# Fitting an antibody to an acidic, largely helical site

How can a binder hold on to a surface where water-loving carboxylates sit beside nonpolar side chains? Covering the nonpolar groups is favorable, but stripping water from their charged neighbors is costly. This is the problem posed by a site on an ASCH domain-containing protein from Methanobrevibacter, and the binder here is an antibody Fv. Nothing below rests on binding measurements; every structure and outcome is predicted.

Target sequence: MISLGFNNEFVNPVKEGVKTSTIRKHFNGKIGDKIAAYNADLFLPSFTNRSKSFGYIKITQILYIRFDEIDKEVARTEGYLHEDILKEDLYAIYDDELKDSTLLYYIQFEFIPLEQEDDTDESAE

Starting design: VH: EVQLVESGGGLVQPGRSLRLSCAASGFTIKSYSMNWVRQAPGKGLEWVSGIFSYNGKGSYADSVQGRFTISRDNGKNSLYLQMNSLRAEDTALYFCAKIPIELVSQVGMDVWGQGTMVTVSS VL: QSELTQPRSVSGSPGQSVTISCTGSSSVIGYLNFVHWYQQHPGKAPKLLISGNDNRPSGVPDRFSGSKSGNTASLTISGLQAEDEADYYCQSFDDVSRTKVFGTGTDVTVL

Residues are numbered sequentially along each chain, not by an antibody convention.

## Trial 1

Q: Would light-chain Tyr31→Arg and Phe34→Trp together tighten or loosen the starting design's predicted grip on the target?

A: Loosen it greatly, by prediction. In CDR-L1, Tyr31 hydrogen-bonds to target Glu16 and rests against it and Val18, while light-chain Phe34 touches target Glu9. The variant cannot be placed reliably on the target, and neither swap can be blamed alone.

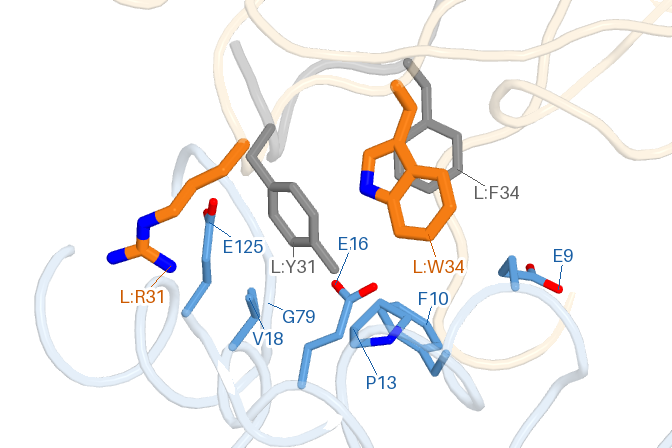
Light-chain Tyr31→Arg and Phe34→Trp, with old side chains gray, new ones orange, and target residues including Glu9, Glu16 and Val18 blue. Dashes in these pictures mark polar contacts in a single prediction; some don't hold up in repeat predictions, and the text doesn't count them.

## Trial 2

Q: Does pairing heavy-chain Ser53→Arg with light-chain Asp95→Gln strengthen or weaken the complex?

A: It weakens the modelled complex. Heavy-chain Ser53, in CDR-H2, hydrogen-bonds to target Glu88 and touches Tyr91. Light-chain Asp95, in CDR-L3, forms salt bridges with target Lys72 and Arg76, which neutral glutamine cannot do. No dependable structure emerges, and either swap could be responsible.

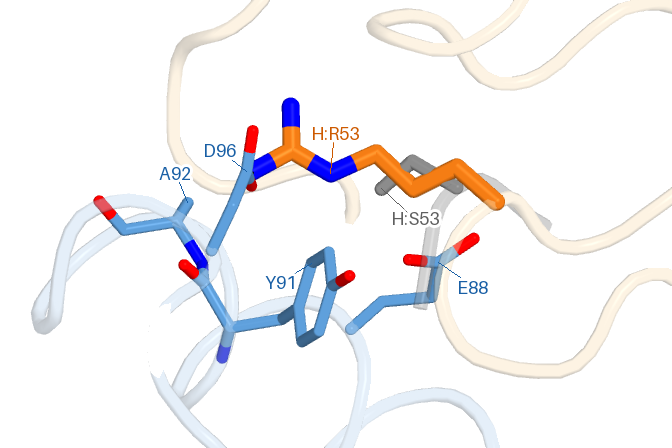
Heavy-chain Ser53→Arg with target Glu88, Tyr91, Ala92 and Asp96.

## Trial 3

Q: Is the heavy-chain Glu102→Ile variant expected to bind the target worse?

A: No, it is predicted to bind about equally, so the starting design stays. This CDR-H3 residue grazes target Phe43 as glutamate and Ala92 as isoleucine, while light-chain Tyr31 loses its packing against target Glu16. The position seems too peripheral for its charge to matter much.

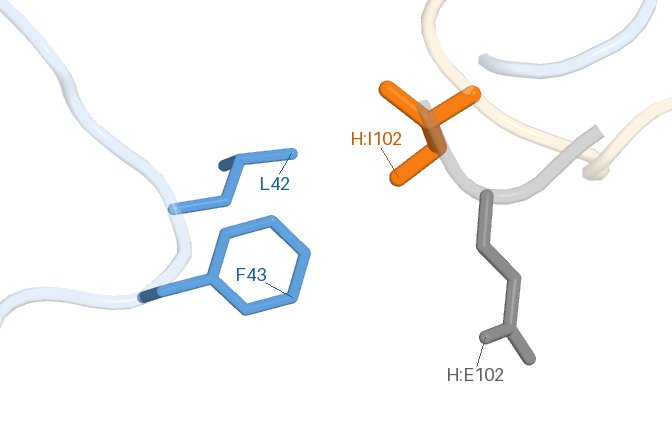
Heavy-chain Glu102→Ile with target Leu42 and Phe43.

## Trial 4

Q: Statement: heavy-chain Ser53→Trp would impair recognition of the target. True?

A: True, predicted recognition is badly impaired. Serine lies close enough to target Glu88 for both side-chain and backbone hydrogen bonds. With tryptophan there is no trustworthy bound arrangement. A snug space with little room for bulk would explain this, and would also fit the earlier arginine variant.

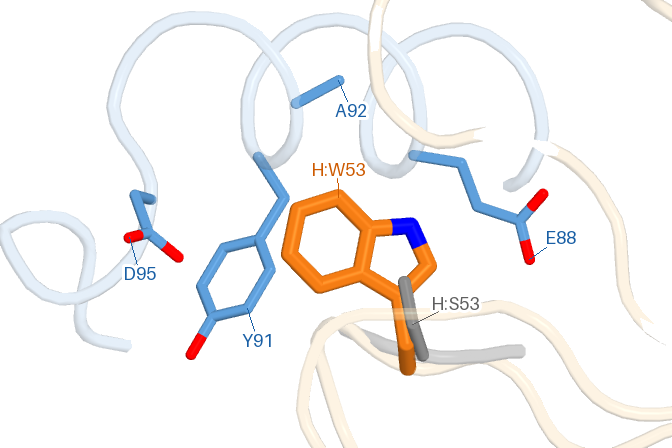
Heavy-chain Ser53→Trp with target Glu88, Tyr91, Ala92 and Asp95.

## Trial 5

Q: Would heavy-chain Tyr54→Lys and Val104→Arg tighten or loosen the grip?

A: Loosen it sharply, in the prediction. Heavy-chain Tyr54 lies against target Phe67, Asp84, Lys87, Glu88 and Tyr91, and heavy-chain Val104 touches target Asn7. Where the new side chains settle is uncertain. Their effects cannot be separated, but adding positive charge is evidently not enough, even on an acidic surface.

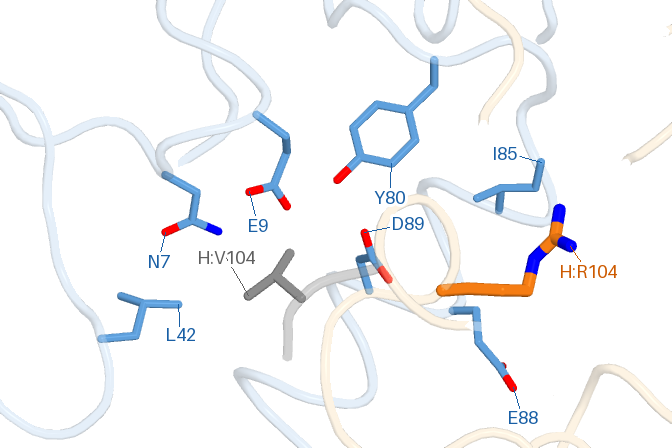
Heavy-chain Val104→Arg, laid onto the earlier design's pose, with target Asn7, Glu9, Glu88 and Asp89.

## Trial 6

Q: Does heavy-chain Gln106→Tyr strengthen or weaken the complex?

A: It is computed to do neither, and the swap is not kept. The CDR-H3 glutamine leans on target Tyr80, whereas the tyrosine finds no lasting partner. That contact apparently contributes little.

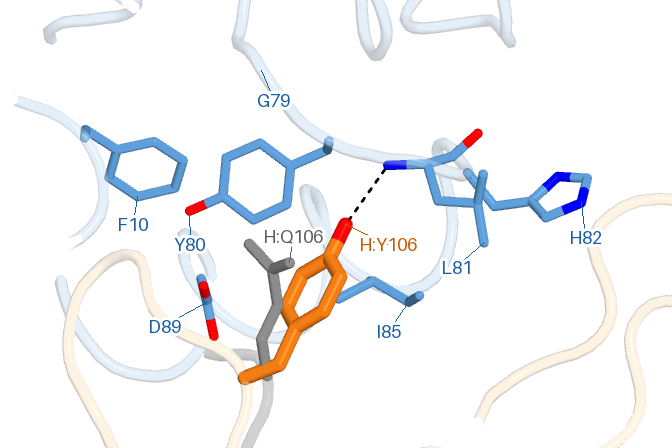
Heavy-chain Gln106→Tyr with target Tyr80, Leu81 and Ile85.

## Trial 7

Q: Is the variant with heavy-chain Phe52→Trp and light-chain Phe34→Asn expected to bind worse?

A: No, it is predicted to bind better, and both swaps enter the best design so far. Heavy-chain Trp52 keeps the phenylalanine's contacts with target Asp84 and Glu88 and also reaches Ile85. Light-chain Asn34 gives up the contact with target Glu9, while heavy-chain Lys30 gains a hydrogen bond to target Tyr91. The larger ring plausibly covers more nonpolar surface, but the credit belongs to the pair.

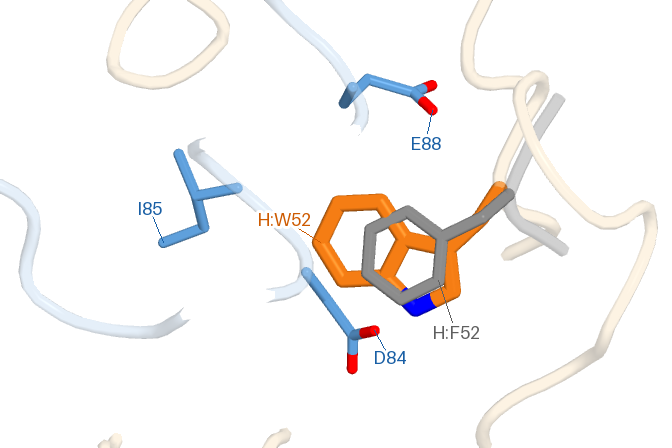
Heavy-chain Phe52→Trp with target Asp84, Ile85 and Glu88.

## Trial 8

Q: Statement: heavy-chain Leu103→Arg would impair recognition. True?

A: Not true; predicted recognition improves, and the swap is carried forward. The CDR-H3 leucine only brushes target Asp89, while arginine settles against Asn7. A long, positive side chain probably suits the nearby target acids Glu9 and Asp89, although this model shows no salt bridge from it.

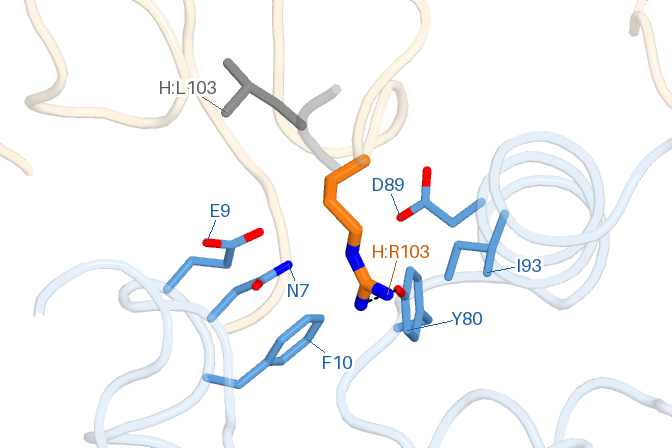
Heavy-chain Leu103→Arg with target Asn7, Glu9 and Asp89.

## Trial 9

Q: Would heavy-chain Asn55→His tighten or loosen the grip?

A: Loosen it, according to the model. Both side chains only skim target Asp84 from CDR-H2, so the local contacts do not explain the result. Heavy-chain Lys30 does lose its hydrogen bond to target Tyr91, which may signal an indirect effect.

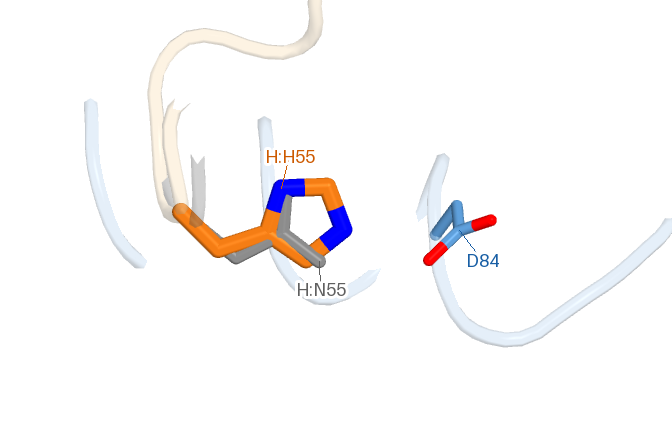
Heavy-chain Asn55→His with target Asp84.

## Trial 10

Q: Does light-chain Arg98→Gly strengthen or weaken the complex?

A: It strengthens the predicted complex and joins the best design so far. The CDR-L3 arginine hydrogen-bonds to target His82 and forms salt bridges with Glu83 and Asp84, whereas glycine scarcely reaches His82. Light-chain Leu32 and Asp95 also lose contact with target Arg76, while heavy-chain Tyr54 gains packing against target Glu88.

These changes, mostly losses, do not account for the improvement. Perhaps glycine lets the loop relax, or the salt bridges do not repay the cost of shedding water.

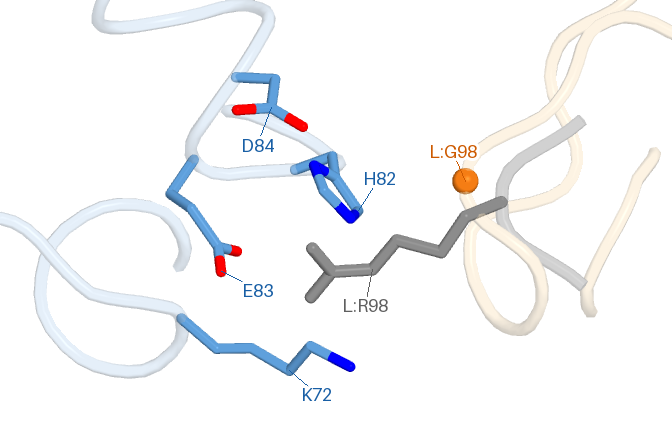
Light-chain Arg98→Gly with target Lys72, His82, Glu83 and Asp84.

## Trial 11

Q: Is the heavy-chain Ser105→Met variant expected to bind worse?

A: Yes, predicted binding is worse. Serine lightly touches target Tyr80, Ile85 and Asp89, while methionine presses against Glu9, Phe10 and Tyr80. Its CDR-H3 neighbors gain some contacts, but heavy-chain Arg103 loses a salt bridge to target Glu9 that is present in the best design so far, and heavy-chain Val104 leaves target Glu88. The extra bulk seems to displace the loop.

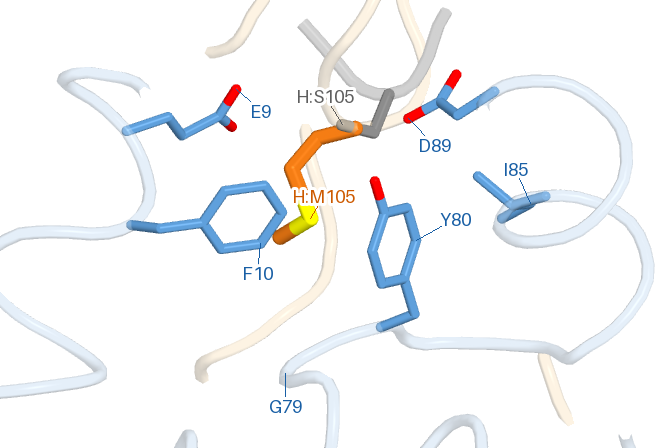
Heavy-chain Ser105→Met with target Glu9, Phe10 and Tyr80.

## Trial 12

Q: Statement: heavy-chain Trp52→Arg would impair recognition. True?

A: True, and the predicted damage is large. Arginine forms a salt bridge with target Asp84 but abandons Ile85 and Glu88. Heavy-chain Tyr54 loses its packing on target Asp84 and its backbone hydrogen bond to Glu88. CDR-H3 contacts shift too, breaking the salt bridge to target Glu9. A new ion pair seems a poor substitute for a broad aromatic face here.

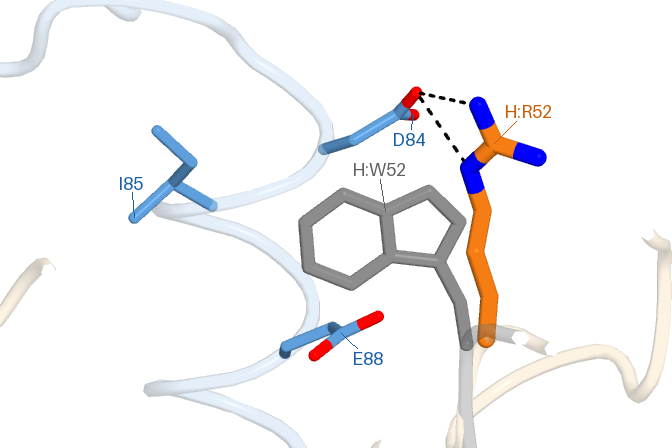
Heavy-chain Trp52→Arg with target Asp84, Ile85 and Glu88.

## Trial 13

Q: Would light-chain Phe93→Ser tighten or loosen the grip?

A: Likely neither, by prediction, and phenylalanine stays. Its ring in CDR-L3 covers target Leu81, His82 and Ile85, while serine hardly reaches Leu81. New backbone hydrogen bonds, from light-chain Asp95 to target Arg76 and from light-chain Val96 to target Lys72, may offset the loss.

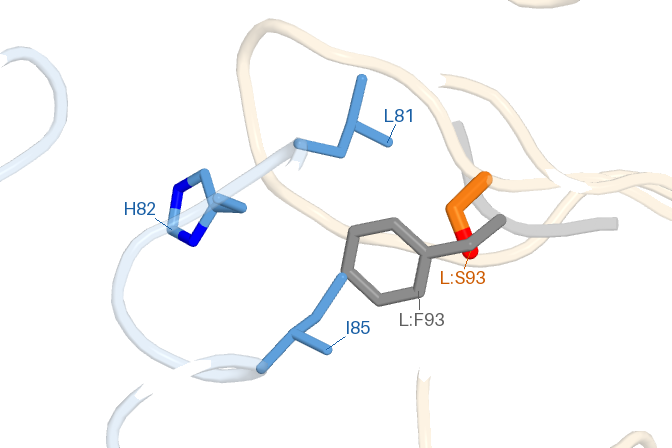
Light-chain Phe93→Ser with target Leu81, His82 and Ile85.

## Trial 14

Q: Does combining heavy-chain Arg103→Leu with light-chain Gly98→Phe strengthen or weaken the complex?

A: It weakens the computed complex. In the best design so far, heavy-chain Arg103 touches target Asn7, forms salt bridges with Glu9 and Asp41, and makes a backbone hydrogen bond to Asp89. Leucine offers only a backbone hydrogen bond to Asn7, and nearby loop contacts rearrange. Light-chain Phe98 rests on target His82. The lost charge pairing is a plausible cause, though neither swap is isolated here.

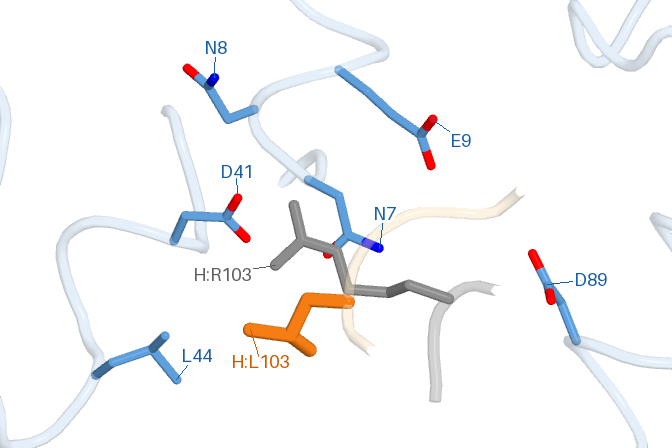
Heavy-chain Arg103→Leu with target Asn7, Glu9, Asp41 and Asp89.

## Trial 15

Q: Is the light-chain Leu32→Gly variant expected to bind worse?

A: Yes, far worse in the prediction. The CDR-L1 leucine nestles against target Gly79 and Leu81, while glycine keeps only a faint touch on Leu81. Light-chain Phe93 also loses target Leu81, and a new hydrogen bond from heavy-chain Arg103 to target Asn7 does not compensate. Leucine probably holds a small hydrophobic cluster together, and glycine may also make the loop floppier.

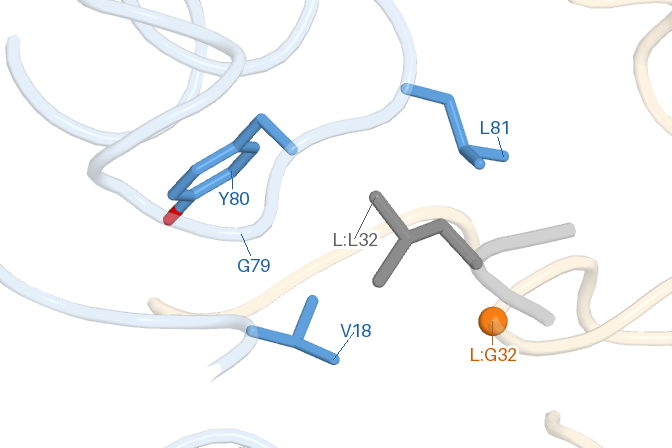
Light-chain Leu32→Gly with target Val18, Gly79, Tyr80 and Leu81.

## Trial 16

Q: Statement: heavy-chain Arg103→Leu plus light-chain Tyr31→Leu would impair recognition. True?

A: True, modelled recognition is impaired. Heavy-chain Leu103 again forfeits the salt bridges to target Glu9 and Asp41. Light-chain Tyr31 lies across target Pro13, Glu16 and Val18 and hydrogen-bonds to Glu16, whereas leucine, shorter and lacking a hydroxyl, makes no persistent contact. Both losses may count, but the tyrosine's own share is unknown.

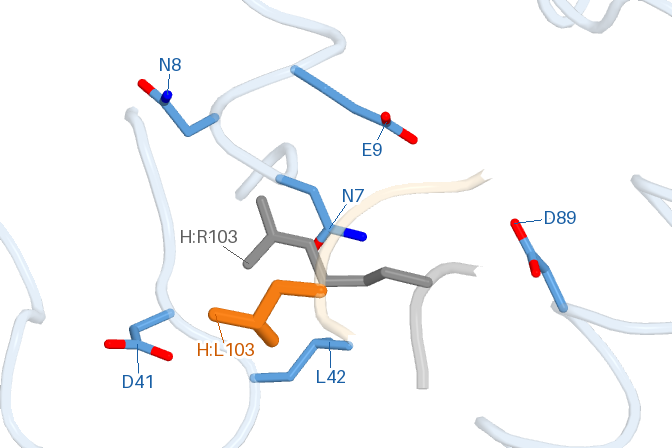
Heavy-chain Arg103→Leu with target Asn7, Glu9, Asp41 and Leu42.

## Trial 17

Q: Would heavy-chain Tyr54→Glu tighten or loosen the grip?

A: Loosen it severely, by prediction. Tyrosine combines broad packing around target Phe67, Lys87 and Tyr91 with hydrogen bonds to Asp84 and Glu88. The glutamate variant has no reliable placement. Repulsion from those acids may contribute, but the earlier variant containing lysine here also fares very poorly, so losing the ring is the simplest shared explanation.

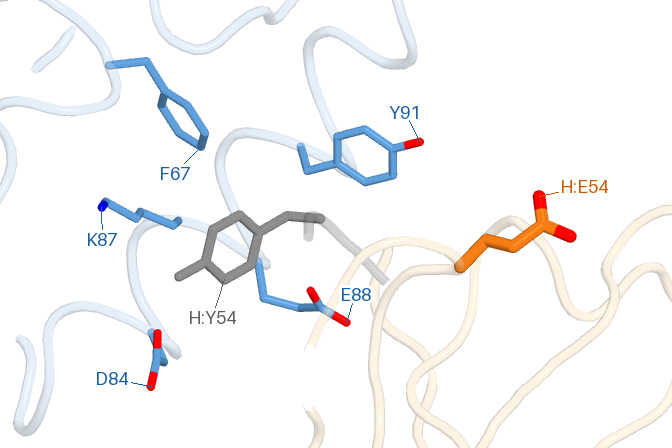
Heavy-chain Tyr54→Glu, laid onto the earlier design's pose, with target Phe67, Asp84, Lys87, Glu88 and Tyr91.

## The best design overall

The highest-ranked variant is that of trial 10, carrying heavy-chain Phe52→Trp and Leu103→Arg with light-chain Phe34→Asn and Arg98→Gly. It is predicted to bind far better than the start, and its interface is modelled with moderate confidence.

Final design: VH: EVQLVESGGGLVQPGRSLRLSCAASGFTIKSYSMNWVRQAPGKGLEWVSGIWSYNGKGSYADSVQGRFTISRDNGKNSLYLQMNSLRAEDTALYFCAKIPIERVSQVGMDVWGQGTMVTVSS VL: QSELTQPRSVSGSPGQSVTISCTGSSSVIGYLNNVHWYQQHPGKAPKLLISGNDNRPSGVPDRFSGSKSGNTASLTISGLQAEDEADYYCQSFDDVSGTKVFGTGTDVTVL

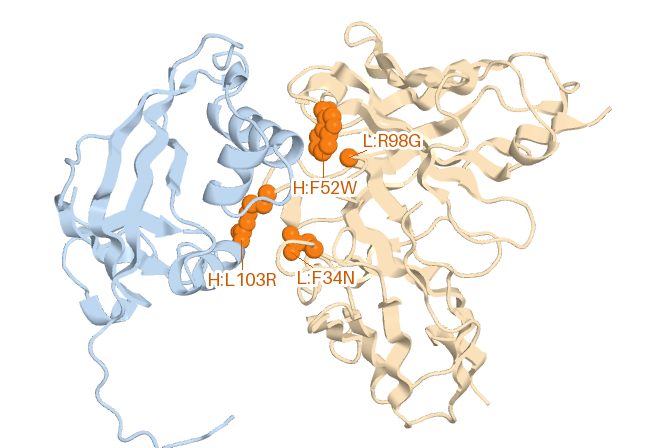
The whole final complex, with the target pale blue, the binder pale orange and side chains that differ from the start as orange spheres.

## What this target wants from a binder

The predictions favor an aromatic, small, aromatic run in CDR-H2. Heavy-chain Trp52, Ser53 and Tyr54 cover the target helix from Asp84 to Tyr91 while hydrogen-bonding to its acids. In CDR-H3, they favor arginine at heavy-chain 103, within reach of target Glu9 and Asp41, and a small residue at heavy-chain 105.

On the light chain, they favor a hydrophobic side chain at 32 against target Gly79 and Leu81, and glycine over arginine at 98. Light-chain Tyr31 looks useful near target Glu16, though it is never swapped alone. Heavy-chain 102 and 106 and light-chain 93 tolerate the swaps tried.

The predictions argue against trading the CDR-H2 rings for charges, adding bulk at heavy-chain 53 or 105, placing histidine at heavy-chain 55, or removing the side chain at light-chain 32. Despite the site's acidity, positive charge appears to help only where it fits without sacrificing close packing.